# Nanobody variants against holo-[acyl-carrier-protein] synthase

A loop proline, flanked by an aspartate and a glutamate, marks this site on the target, holo-[acyl-carrier-protein] synthase. The binder is a nanobody (VHH). All structures here are generated by a model, and all effects on binding are computed from them rather than measured.

Target sequence: MITGIGIDITELDRVEKHVDDDVFIRRVLTPEERECFSSLSRKRKVEFLAGRFSAKEAYAKARGTGIGADVSFQDVTVLNDPEGRPFLKKTDIQNERVHLSITHTDRSAAAFCVIESLSC

Starting nanobody: EVQLVESGGGLVQPGRSLTLSCAASGFTVSTMTMTWYRQAPGKQRELVAFIFKGITHYADSVKGRFTISRDNAKNSIYLQMNSLRPEDTALYYCAARPFPGYPGRRSTQYWGQGTQVTVSS

Numbering is sequential along each chain, with no antibody scheme. The proline is target P82, initially surrounded by binder T33, T35, L47 and F50. Each variant is compared with the parent sequence, meaning the best design up to that point.

## 1. R97Y

Binder R97, in CDR3, forms a salt bridge with target E83 and a hydrogen bond to the backbone of P82. On this prediction, R97Y would make binding weaker, so the parent sequence stays. The tyrosine cannot be placed reliably, but losing the positive charge beside E83 is a plausible cause.

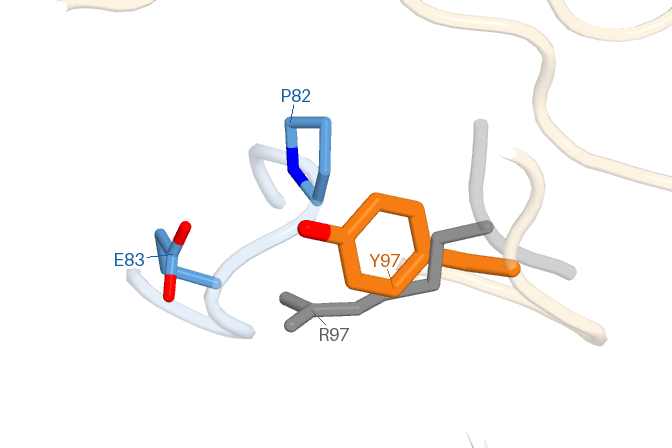
R97Y is shown with target P82 and E83, the old side chain in gray, the new one in orange and target residues in blue. Each close-up shows one of several predicted models, with close polar atoms joined by dashes; the description keeps to bonds found in a majority of the models.

## 2. Y102W

Binder Y102, in CDR3, only grazes target R44, E47, F48, N80, G84, I102 and H104. The modeled complex suggests that Y102W does not appreciably change binding, and it is not kept. Tryptophan rests against target F48 and I102, yet the added hydrophobic contact seems to bring no net benefit.

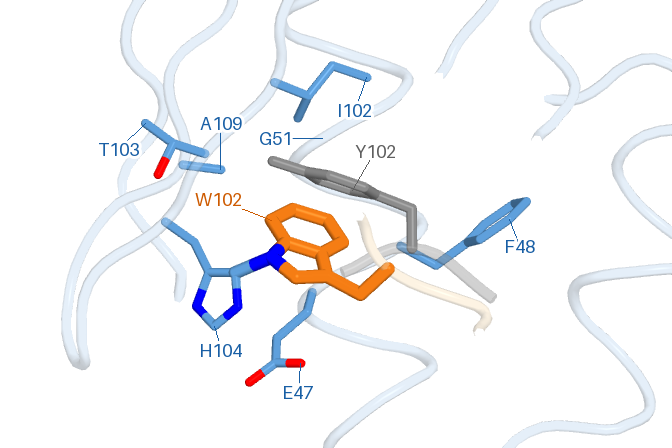
Y102W is shown among target residues including E47, F48, I102 and H104.

## 3. F50I

Binder F50, in CDR2, lies against target D81, P82 and F87. With F50I, predicted affinity for the target worsens greatly, and phenylalanine stays. The position of the isoleucine is uncertain. A short, branched side chain probably cannot replace the broad face that an aromatic ring offers to P82 and F87.

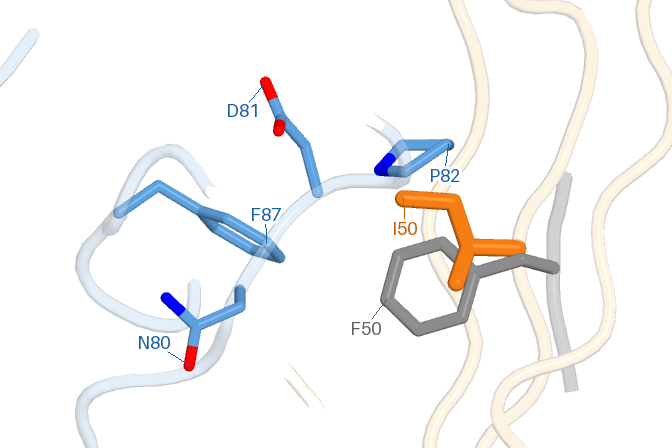
F50I is shown with target N80, D81, P82 and F87.

## 4. G54R and I55V

In CDR2, binder G54 scarcely reaches target E35, while binder I55 contacts target E32 and L79. Introducing G54R and I55V is predicted to raise binding, and this variant becomes the parent sequence.

R54 forms a salt bridge with target E35, and V55 touches E35 as well as E32 and L79. Binder K53 gains a hydrogen bond to target S38, and binder R105 no longer sits near the like-charged target R44. A better match to the acidic helix may explain the gain, but neither mutation can be credited alone.

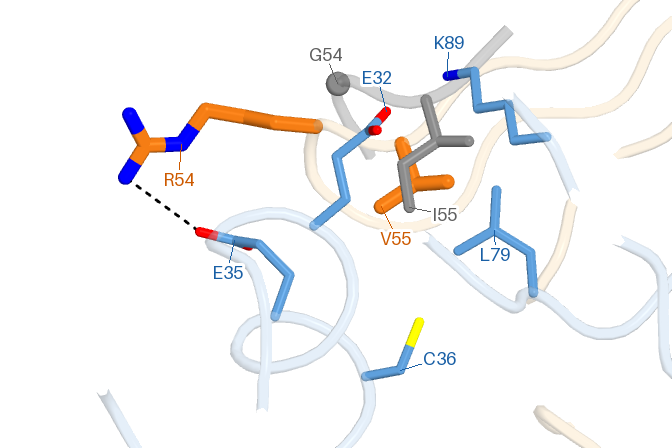
G54R and I55V are shown with target E32, E35, C36, L79 and K89.

## 5. V55I and Y102D

Binder V55 touches target E32, E35 and L79, and binder Y102 now leans on target H104. The variant with V55I and Y102D is expected to show weaker binding than the parent sequence, so neither mutation is kept.

I55 loses the E35 contact, D102 brings a negative charge close to target E47, and binder R105 is again near target R44. Charge repulsion is a likely cause, although this variant does not separate the mutations.

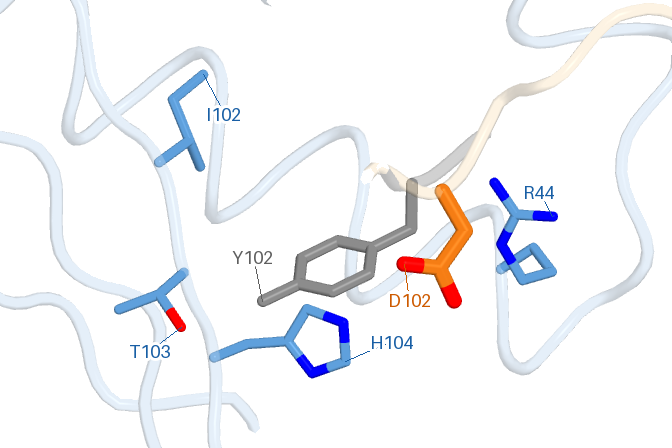
Y102D is shown with target R44, I102, T103 and H104.

## 6. Y102F

Y102F removes the hydroxyl from the binder tyrosine that rests on target H104. In the model it leaves the nanobody about as good a binder, and tyrosine stays. The new ring lies against target R44 and E47, while binder R105 comes near R44. Together with the tryptophan result, this suggests that aromatic residues are largely interchangeable here.

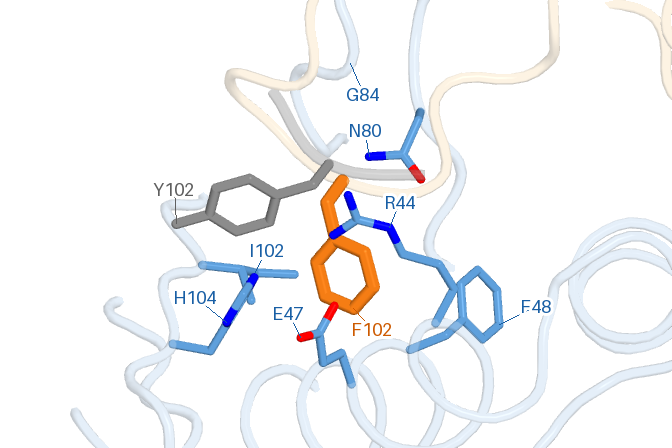
Y102F is shown among target residues including R44, E47, F48 and H104.

## 7. P100L

Binder P100, in CDR3, sits against target G84. On this prediction, P100L would make binding stronger, and it joins the parent sequence.

Leucine contacts target E83 instead. Binder R97 also gains close contact with target P82, as does binder F99 with target N80. Replacing the constrained proline may let CDR3 settle more snugly around the target loop.

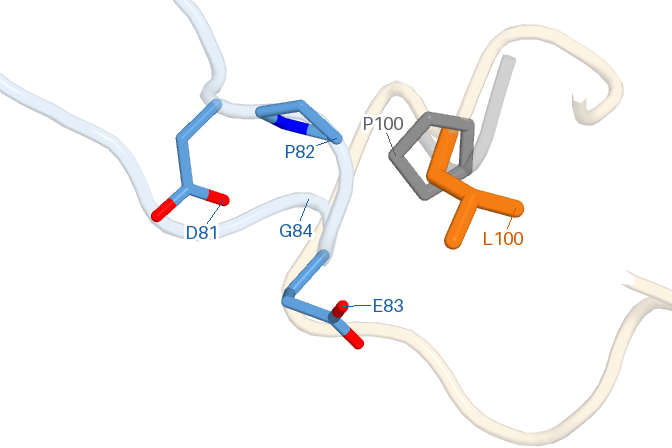
P100L is shown with target D81, P82, E83 and G84.

## 8. V55I

This mutation adds a carbon to binder V55, which meets target E32, E35 and L79. The modeled complex suggests that V55I, versus the parent sequence, leaves binding essentially unchanged, so valine stays.

Isoleucine touches only E32 and L79. Binder R54 gains a backbone hydrogen bond to target E35, while binder F52 loses contact with target S39, changes that may cancel. The result points toward Y102D as the liability in variant 5, though the parent sequence has since changed.

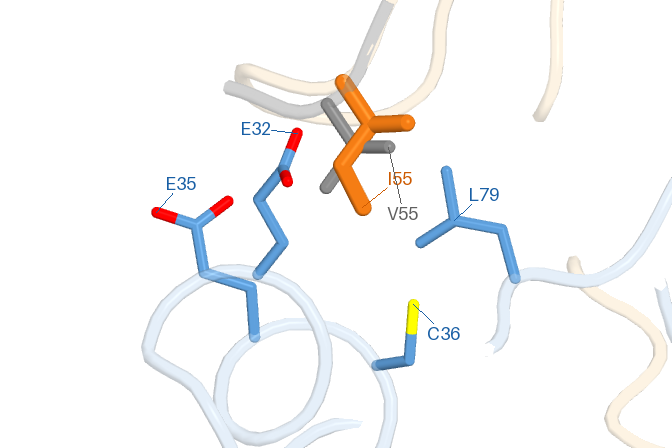
V55I is shown with target E32, E35, C36 and L79.

## 9. F52M

Binder F52, in CDR2, covers C36 and S39 on a target helix. With F52M, computed affinity worsens, and the mutation is dropped.

Methionine reaches only C36. Binder K53 loses its hold on target E35, and binder R97 its close contact with target P82. New hydrogen bonds from binder Y102 to the backbone of target E47 and F48 apparently do not compensate. A flexible chain may brace CDR2 against the helix less well than a ring.

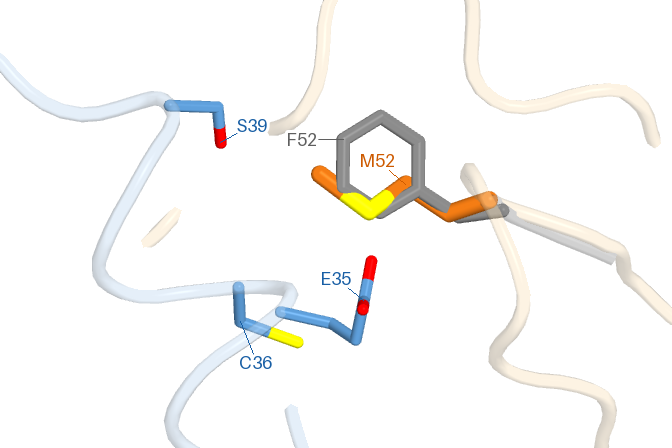
F52M is shown with target E35, C36 and S39.

## 10. G101P

Binder G101, in CDR3, hydrogen-bonds through its backbone to target N80. Introducing G101P is expected to raise binding, and it is carried into the parent sequence. Proline preserves that bond and adds a nonpolar contact with target L40. It may also stiffen the loop in a shape suited to the site.

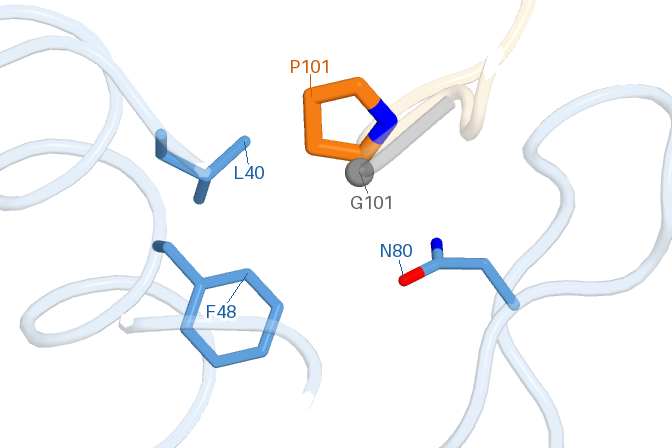
G101P is shown with target L40, F48 and N80.

## 11. T35D

Binder T35, in CDR1, lies against target P82. The T35D variant is predicted to show far weaker binding than the parent sequence, and threonine stays.

Aspartate hardly reaches P82. Binder T33 and F50 also lose that proline, and F50 loses target D81, although binder P101 gains contact with target F48. A carboxylate is probably costly to bury beside a nonpolar ring with acidic neighbors, which could unsettle the whole pocket.

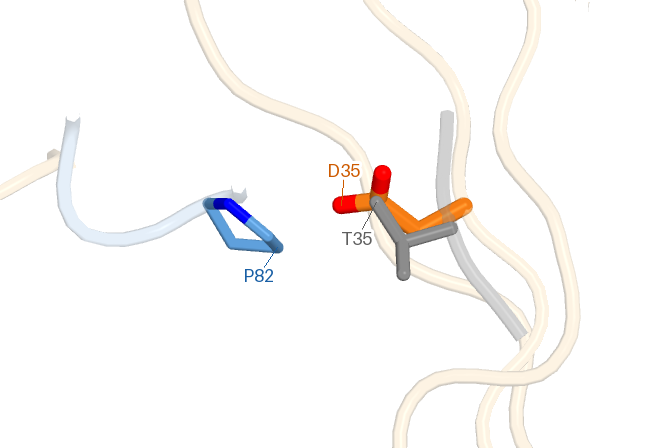
T35D is shown with target P82.

## 12. F52T

F52T puts a small, branched residue in place of the binder ring that covers target C36 and S39. It leaves the nanobody a much weaker binder by prediction, and is not kept.

Threonine makes no persistent contact with the target. Binder K53 loses its hydrogen bonds to target E35 and S38, and binder V55 parts from E35. The side chain is probably too short to support this stretch of CDR2 on the helix.

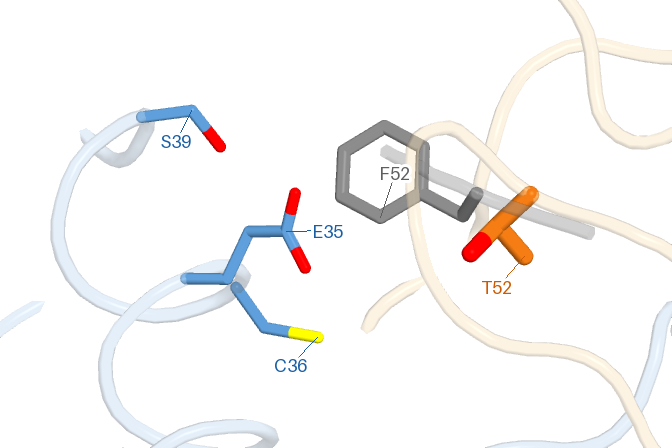
F52T is shown with target E35, C36 and S39.

## 13. F52N

Here a polar amide replaces binder F52 opposite target C36 and S39. On this prediction, F52N would make binding weaker, so phenylalanine stays.

Asparagine just brushes C36. Binder K53 loses its bond to target S38, and binder Y102 its contact with target H104. Methionine, threonine and asparagine all give up S39, suggesting that the ring's size and shape are needed to span this patch.

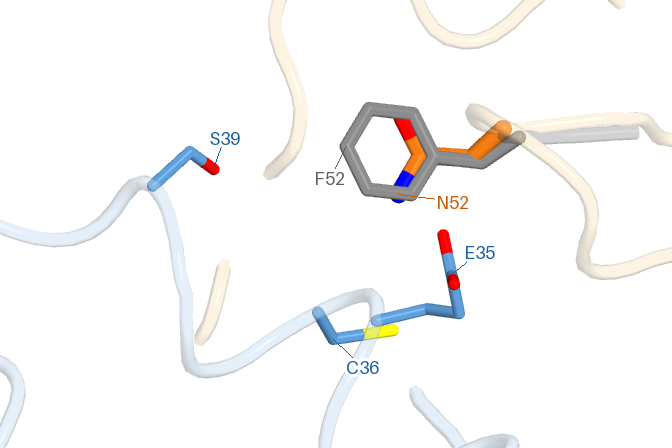
F52N is shown with target E35, C36 and S39.

## 14. P103Q

Binder P103, in CDR3, rests on target G84 and R85. The modeled complex suggests that P103Q makes little difference to binding, and the parent sequence is retained. Glutamine still touches R85, and its backbone hydrogen-bonds to that of G84. The new bond may roughly offset the loss of proline's fit and rigidity.

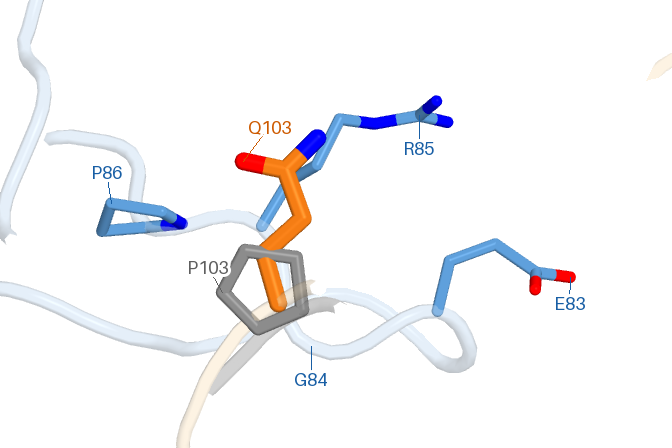
P103Q is shown with target E83, G84, R85 and P86.

## 15. R54N

Binder R54, in CDR2, lies along target E35 and forms a salt bridge with it. With R54N, predicted affinity is about maintained, and arginine stays.

Asparagine keeps the contact without the charge pair. The salt bridge therefore seems dispensable in this parent sequence, which cautions against assuming that it drives the gain in variant 4.

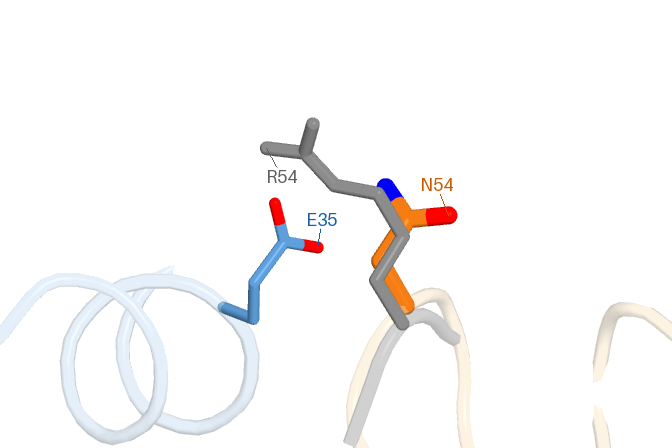
R54N is shown with target E35.

## 16. R97L

Binder R97 now presses against target P82 while pairing with E83. Introducing R97L is predicted to lower binding, and the mutation is not kept.

Leucine retains the P82 contact but cannot form the salt bridge. Binder T33 loses target P82 and binder F99 loses target N80. Binder P103 gains contact with target P86, and binder R105 clears target R44, apparently without making up the difference. Since tyrosine also fares worse, the positive charge likely matters here.

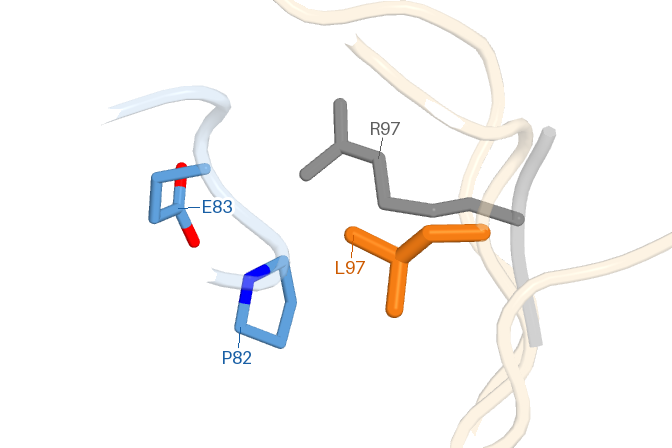
R97L is shown with target P82 and E83.

## The resulting design

The best design overall is variant 10, which carries G54R, I55V, P100L and G101P. Its predicted binding is far better than that of the starting nanobody, and its interface is modeled with confidence.

Final sequence: EVQLVESGGGLVQPGRSLTLSCAASGFTVSTMTMTWYRQAPGKQRELVAFIFKRVTHYADSVKGRFTISRDNAKNSIYLQMNSLRPEDTALYYCAARPFLPYPGRRSTQYWGQGTQVTVSS

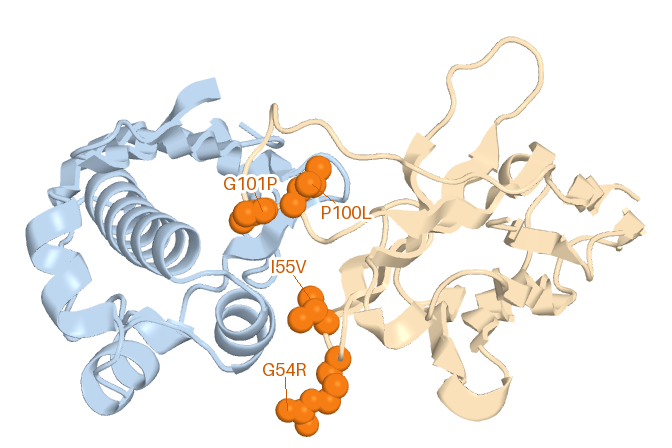
The whole final complex is shown with the target in pale blue, the binder in pale orange and side chains that differ from the start as orange spheres.

## What this target wants from a binder

The predictions favor a close, uncharged pocket around target P82, built from binder T33, T35, L47 and the aromatic F50. Beside it, they favor arginine at binder position 97 to pair with target E83.

Along the target helix, they favor phenylalanine at binder position 52 across C36 and S39, with binder K53 hydrogen-bonding to target E35 and S38. Binder R54 and V55 help when introduced together, though asparagine at 54 or isoleucine at 55 serves about equally well.

In CDR3, the models prefer leucine at 100 against target E83 and proline at 101 against target L40. Binder position 102 accepts tyrosine, phenylalanine or tryptophan, and 103 accepts proline or glutamine.

The predictions argue against trading the binder's rings at 50 and 52 for smaller or more flexible side chains, and against removing the charge at 97. They also disfavor aspartate at 35 and, less certainly, at 102, where it approaches target E47.